Q: A methionine near the end of a helix marks the site on this target, an HTH marR-type domain-containing protein. What are the sequences?

A: The target is: MRTQREDLLQAVYESGRELSTAAVMFHTKLSELRGLSATEGKAIDILMRFGPLTAGEFGERSGLAPASVTGLMQRLEAKGVARRVRHEEDRRKVLIELVGDQASAAAPYFLHFMGGLAALLEGYSDEQLRTIADFSSKAAAVQQDAAGRLGSRAE

The starting binder is: MKLTLEKLMELYDRATKMDEKEVQEAVTEFAKEQGISPRSTFVLRQVMPMIVEAYKAIRARGGTKYMLRVARRLAKGWLKEFKKYVEENDN

Predicted starting complex, target first:
Amino acid sequence: MRTQREDLLQAVYESGRELSTAAVMFHTKLSELRGLSATEGKAIDILMRFGPLTAGEFGERSGLAPASVTGLMQRLEAKGVARRVRHEEDRRKVLIELVGDQASAAAPYFLHFMGGLAALLEGYSDEQLRTIADFSSKAAAVQQDAAGRLGSRAE
Amino acid sequence: MKLTLEKLMELYDRATKMDEKEVQEAVTEFAKEQGISPRSTFVLRQVMPMIVEAYKAIRARGGTKYMLRVARRLAKGWLKEFKKYVEENDN
Repeated sequence: MRTQREDLLQAVYESGRELSTAAVMFHTKLSELRGLSATEGKAIDILMRFGPLTAGEFGERSGLAPASVTGLMQRLEAKGVARRVRHEEDRRKVLIELVGDQASAAAPYFLHFMGGLAALLEGYSDEQLRTIADFSSKAAAVQQDAAGRLGSRAE
Repeated sequence: MKLTLEKLMELYDRATKMDEKEVQEAVTEFAKEQGISPRSTFVLRQVMPMIVEAYKAIRARGGTKYMLRVARRLAKGWLKEFKKYVEENDN
């Protein structure tokens, strides 16, 4: 015969698993909105660190062949991640730079989720919110400690 | 009352110079002054620290003027979407 406490502990465990699964699925879907290959991700990193750049300068820093650079820049532009701008000192030169506001494609979906969470939390008392926050932070610490043991080279 | 992207960007620019607690207080005060609903205020309390910390991380690592401009453009895009969210949800 199961006790009420045993039922509650099982419910906490099961709901925690459901939340973790939902969080992974949501972040996966948000990443899919970007539609970026690994090569495109590297290009964003280079442009963030060293941009704005000409295609030639990008080729030098990336090690990519000129034809590969051209195709990559066209894909980033088509996806709204990068844009061409004129060089301030030599208007004949075309530079490639990141488009910051296009990186906000996930924003409407994140805002909708946060609004839903806000509505959910309205249904809890202050004491209940304190307990939820306490459990959530401590549970995160437990999981981070466990994850750290997996990544440890203390073998 | 009418929330503007300019006012949101002014808050962001101030918040990049604040610690986490100060940011939360500034968002709450701003939201009250602008008449933003409690639900939309909660949403801004999640968005503002995120975009501010992204800017701060770049600055802390010795980010160039270009890198900081990109971070600010990202923030502007998020705050433009937040303004739209308020317009759709607070009426």

All structures and binding effects here are computed, not measured in a laboratory.

That methionine is the target's M48. The binder's third and fourth helices lie across it and along the target's A103 to E122. Substituted positions are always the binder's, and the residues they touch are the target's. The baseline is the best design so far.

Q: The first candidate has K to N at position 56 and L to Y at position 74. K56 has no steady contact, while L74 rests on A103. Is it predicted to bind more strongly?

A: No, it appears comparable, so the baseline stays. N56 touches nothing and Y74 still meets only A103, so the ring seems to add little here.

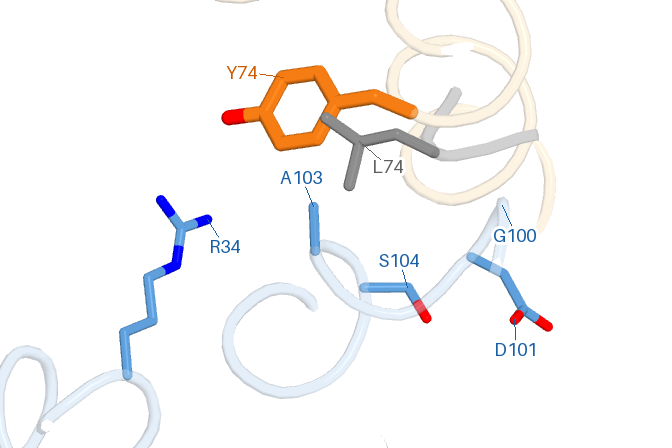
L to Y at position 74 near target A103 and S104, with the old side chain gray, the new orange and target residues blue. These views use one predicted model apiece and draw its polar contacts as dashes; the discussion ignores those that don't recur across predictions.

Q: L to Y at position 74 now comes with A to R at position 54 and E to A at position 81. A54 makes no contact, and E81 lies against A107 and P108. Is binding lost?

A: No, a gain is predicted, and all three carry forward. Y74 reaches M48 as well as A103, A81 keeps both contacts, and R54 has none. Better nonpolar packing may help, but no substitution is isolated.

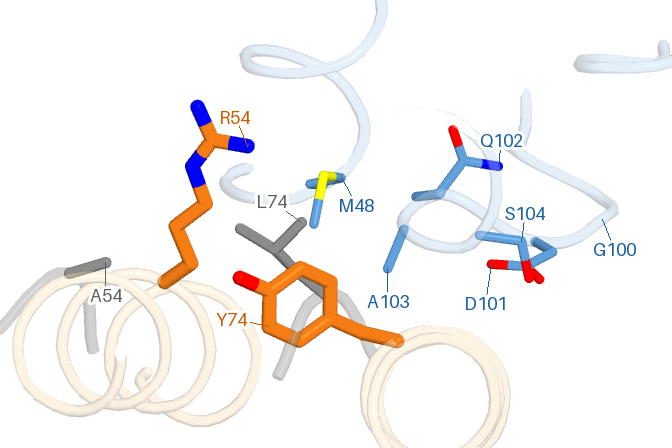
L to Y at position 74 and A to R at position 54, with target M48 and A103.

Q: K to E at position 17 reverses a charge with no target partner. Claim: this candidate and the baseline bind about equally. True or false?

A: True, as modelled, and the baseline stands. The pose shifts, but E17 also stays clear of the target.

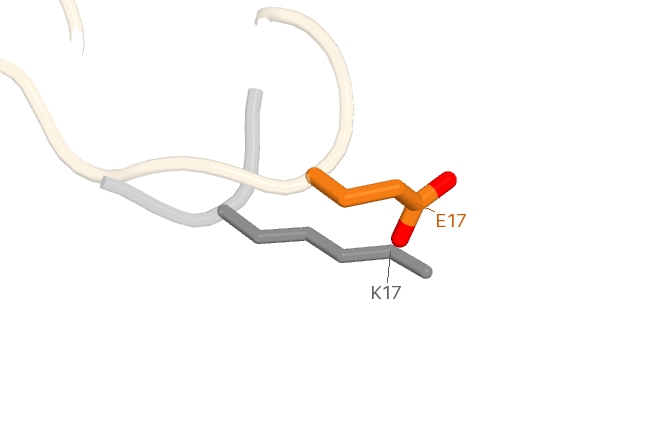
K to E at position 17, with the old binder laid onto the new pose.

Q: Take I to V at position 58, V to A at position 70 and Y to F at position 85. I58 and V70 touch M48, and Y85 touches L111. Would the grip loosen?

A: No, the predicted grip holds, leaving the baseline unchanged. In a shifted pose, V58 grazes G51, A70 meets P52, and F85 covers L111 and G115. Losses and gains may cancel.

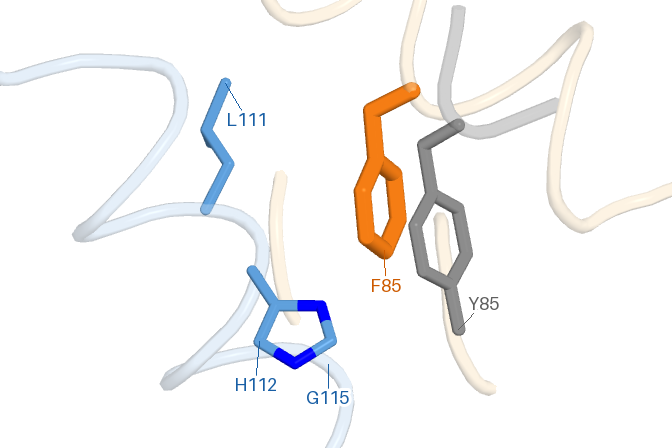
Y to F at position 85, beside target L111, H112 and G115.

Q: Consider R to Q at positions 61 and 69, with Y to S at position 85. Binder R61 hydrogen-bonds to the F50 and G51 backbone, R69 pairs with E97 near R83, and Y85 touches L111. Is stronger binding predicted?

A: No, it appears far weaker. The pose moves and neither glutamine holds a contact, though S85 still meets L111. Losing the arginines' polar links is a plausible cause.

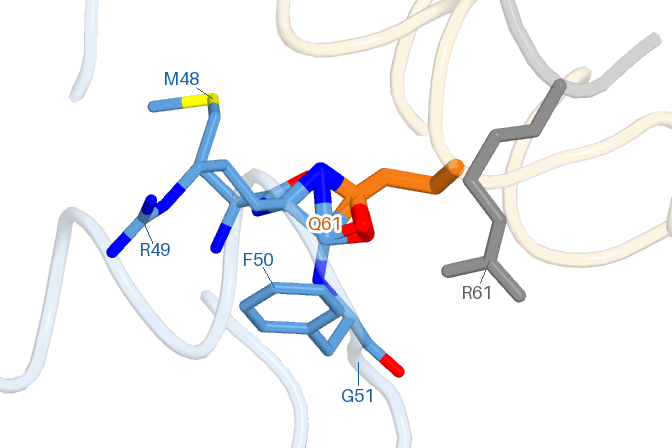
R to Q at position 61, near target F50 and G51.

Q: V to I at position 23 and Y to A at position 55 both replace residues without steady contacts. Does binding decline?

A: No, it is predicted to improve, and this becomes the baseline. Neither new residue touches the target, but the pose shifts, bringing binder F42 onto L121 and R39 onto A119. The effect is presumably indirect.

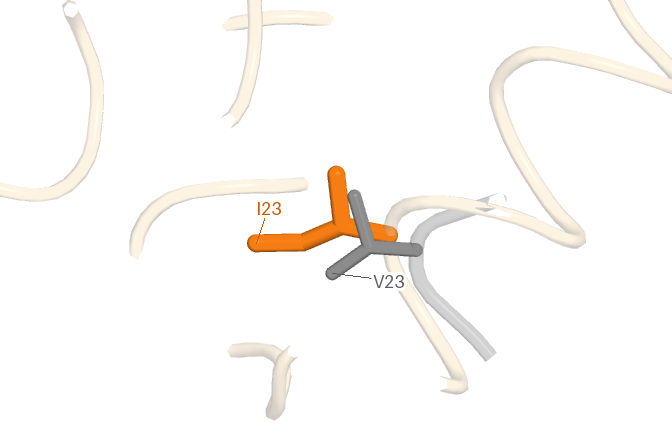
V to I at position 23, with the old binder overlaid on the new pose.

Q: Now R to E at position 61. This arginine bonds to the F50 and P52 backbone and pairs with E57, near the target's own R61. Binding stays about equal: true or false?

A: False; predicted binding is worse. E61 loses those contacts and the pose shifts. Glutamate cannot donate hydrogen bonds to backbone carbonyls, and E57 may repel it.

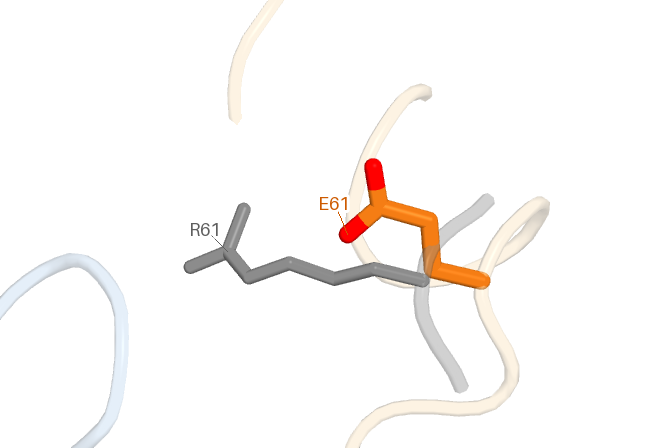
R to E at position 61, with the old binder placed on the new pose.

Q: Loop residue T64 rests against E89. With T to A at position 64, would the binder lose grip?

A: Yes, its predicted grip loosens. A64 no longer reaches E89, and the hydrogen bonds from binder Y66 to E97 and Y74 to L98 disappear. Threonine may help position the helix that follows.

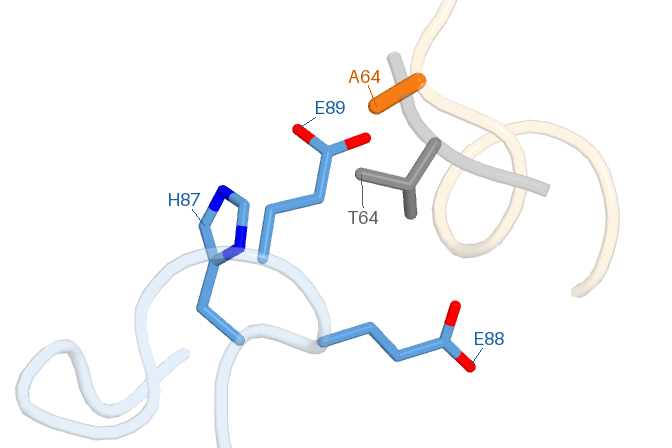
T to A at position 64, beside target H87, E88 and E89.

Q: This candidate has R to N at position 39, Y to K at position 66 and G to T at position 77. R39 touches A118 and A119 and pairs with E122, Y66 touches E88 and L95 and bonds to E97, and G77 brushes S104. Is it predicted to bind more strongly?

A: No, more weakly. N39 bonds to the G115 backbone and T77 to D101, but the E122 salt bridge and Y66's hydrogen bond are gone. K66 also sits near the positive R83. The new bonds apparently fail to compensate.

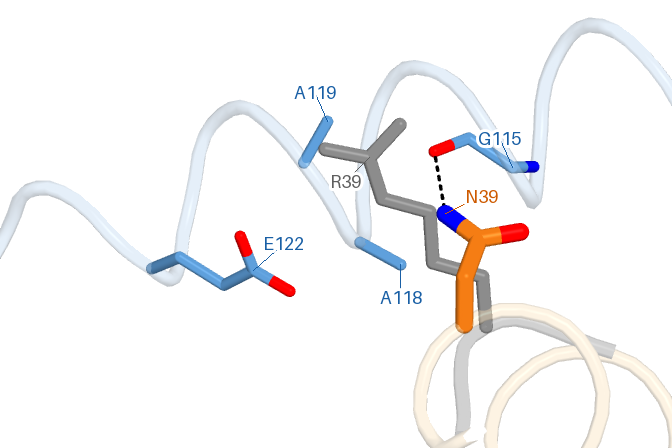
R to N at position 39, with target G115, A118, A119 and E122.

Q: Next come R to L at position 39, M to K at position 67 and W to L at position 78. R39 pairs with E122, and M67 touches P52 and L95. W78 spans M48, S104, A107 and F110 and bonds to the A103 backbone. Is binding lost?

A: Yes, predicted binding falls sharply. L39 meets G115 and A119 without a salt bridge, K67 keeps only P52, and L78 only A107. Leucine probably cannot fill tryptophan's space, though all three may contribute.

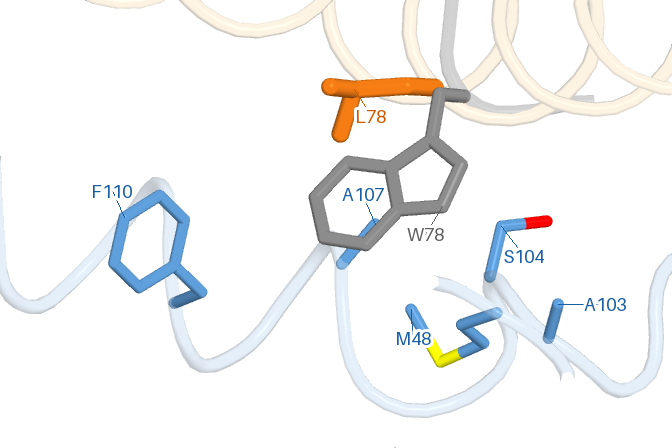
W to L at position 78, among target M48, A103, A107 and F110.

Q: K to E at position 17 and K to N at position 56 return, with P to R at position 49. None of the old residues contacts the target. Is the claim of equal binding true?

A: False; the candidate is predicted to bind better and becomes the baseline. The new residues make no contacts either, but binder M50 gains M48, and R73 bonds to the L98 and G100 backbone. Removing a proline may relax the third helix, though that substitution is never tested alone.

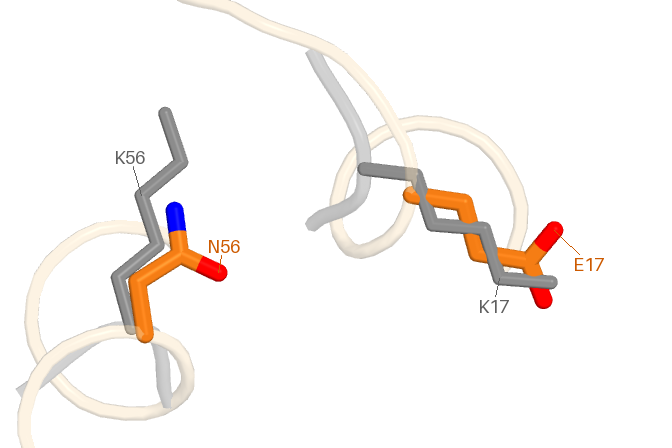
K to E at position 17 and K to N at position 56, with no target residue close enough to draw.

Q: Take T to N at position 64, Y to F at position 74 and W to F at position 78. T64 touches E89, while Y74 and W78 pack broadly and bond to the L98 and A103 backbone, respectively. Would the grip slacken?

A: Yes, greatly, in the prediction. The pose shifts and N64 leaves E89. Both phenylalanines still pack, including on A103, but neither ring can donate a hydrogen bond, which may explain part of the loss.

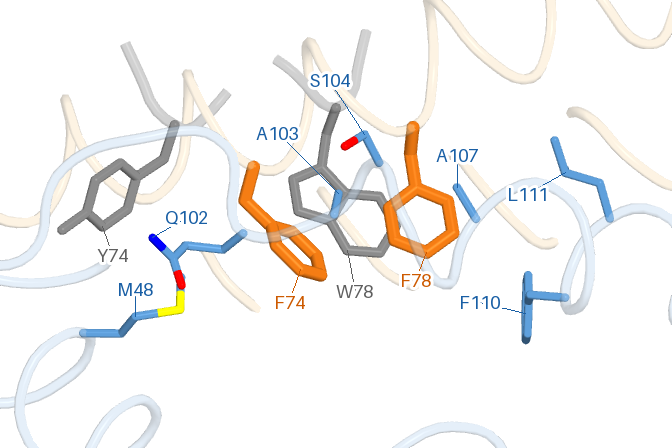
W to F at position 78 and Y to F at position 74, near target M48, A103 and F110.

Q: What about R to Y at position 39, R to I at position 61 and Y to R at position 74? The old residues hold E122, the F50 and P52 backbone, and L98, respectively. Is tighter binding expected?

A: No, it appears much weaker. Y39 touches E122 without a charge pair, I61 touches nothing, and R74 bonds instead to the L47 and M48 backbone. Giving up three polar links together is the likely cost.

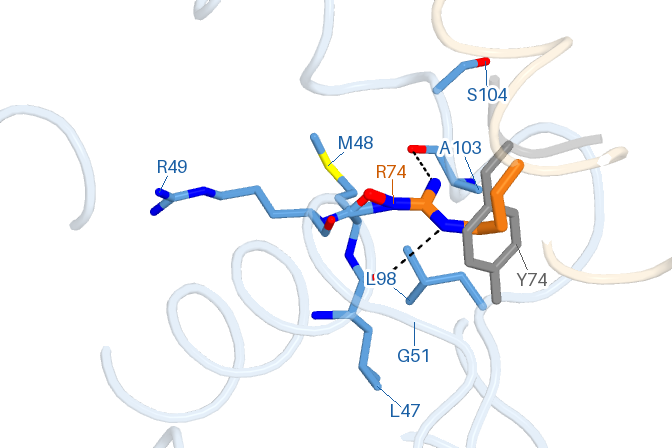
Y to R at position 74, with target L47, M48 and L98.

Q: D to S at position 19 alters a loop residue with no target contact. Does binding suffer?

A: No, it is preserved in the prediction, and the baseline remains. S19 is likewise away from the interface.

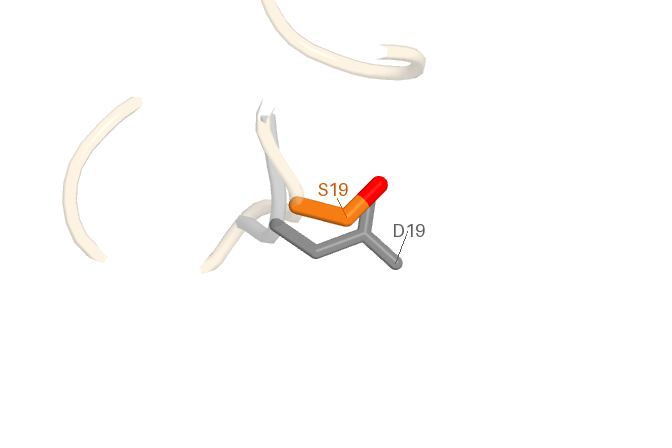
D to S at position 19, with no target residue nearby.

Q: Consider R to M at position 69, V to F at position 70 and Y to L at position 85. R69 grazes E88, V70 touches P52 and E97, and Y85 touches L111. True or false: binding is about equal?

A: False; it is predicted to be far worse. M69 has no contact, F70 adds L98, and L85 keeps L111. Further along, binder R39, F42 and V43 each lose a contact. The bulky F70 may disturb the fit, but it is not isolated.

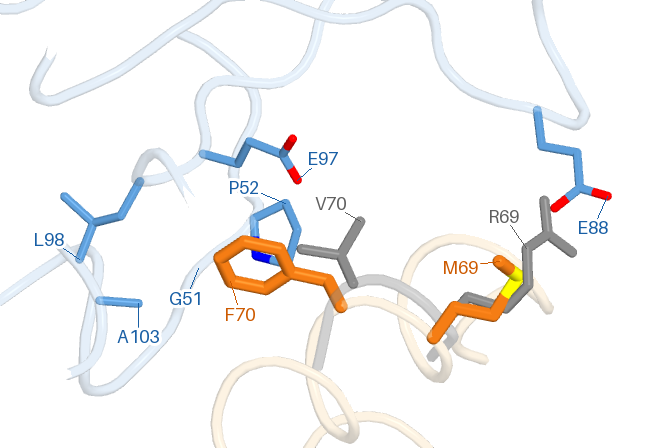
V to F at position 70 and R to M at position 69, near target P52, E88, E97 and L98.

Q: Binder R54 bonds to the M48 backbone and lies against R49 and F50. Would R to A at position 54 loosen the grip?

A: No, the predicted grip tightens, making this the baseline. A54 keeps R49, while binder A57 gains F50 and Y74 gains M48. A small, neutral residue may sit better beside the target's positive R49. The earlier gain that introduced R54 may therefore have come from its companions.

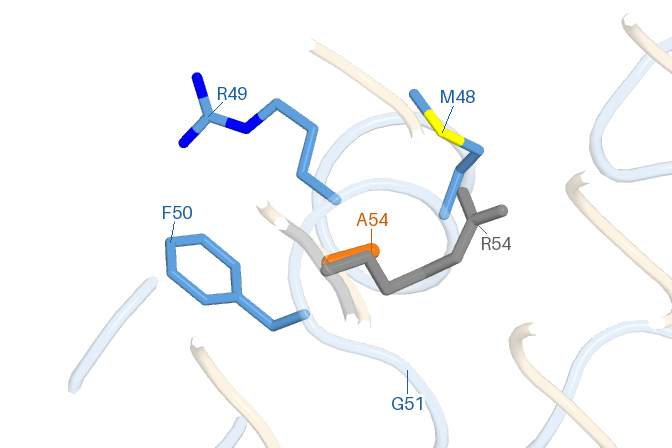
R to A at position 54, beside target M48, R49 and F50.

Q: Take F to L at position 42, A to P at position 57 and Y to L at position 66. F42 touches A118 and L121, A57 touches F50, and Y66 rests on V85 and bonds to E88 and E97. Is stronger binding predicted?

A: No, it appears far weaker. L42 loses L121, P57 merely brushes R49, and L66 only grazes its neighbours. Smaller side chains and a proline within a helix could each hurt.

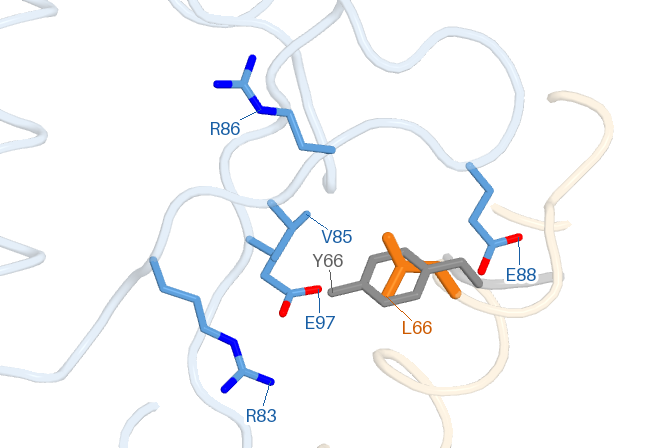
Y to L at position 66, with target V85, E88 and E97.

Q: Which design is best overall?

A: The candidate that restores A54, predicted to bind far better than the start. It carries E17, I23, R49, A55, N56, Y74 and A81.

Its sequence is: MKLTLEKLMELYDRATEMDEKEIQEAVTEFAKEQGISPRSTFVLRQVMRMIVEAANAIRARGGTKYMLRVARRYAKGWLKAFKKYVEENDN

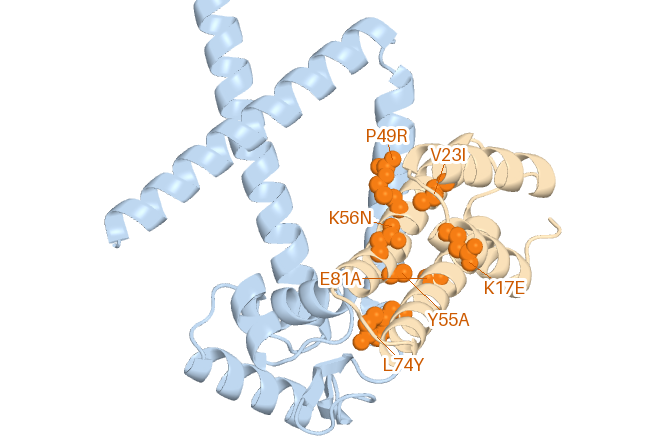
The final complex, with the target pale blue, the binder pale orange and side chains differing from the start as orange spheres.

Q: What does this target want from a binder?

A: Single substitutions show the predictions favoring arginine at position 61, reaching the F50 and P52 backbone, threonine at 64 against E89, and alanine over arginine at 54.

Grouped substitutions suggest, less certainly, keeping R39 for E122 and aromatic residues that also donate hydrogen bonds: Y66 for E97, Y74 for L98 and W78 for A103. Binder R73 pairs with E97, while F42, V43, M50, M67, V70 and Y85 supply nonpolar packing.

The predictions disfavor a negative charge at 61 and, more tentatively, bulk at 70, proline in the third helix and smaller residues at 66 or 78. Positions outside the interface also deserve attention, since some predicted gains come from residues that never touch the target.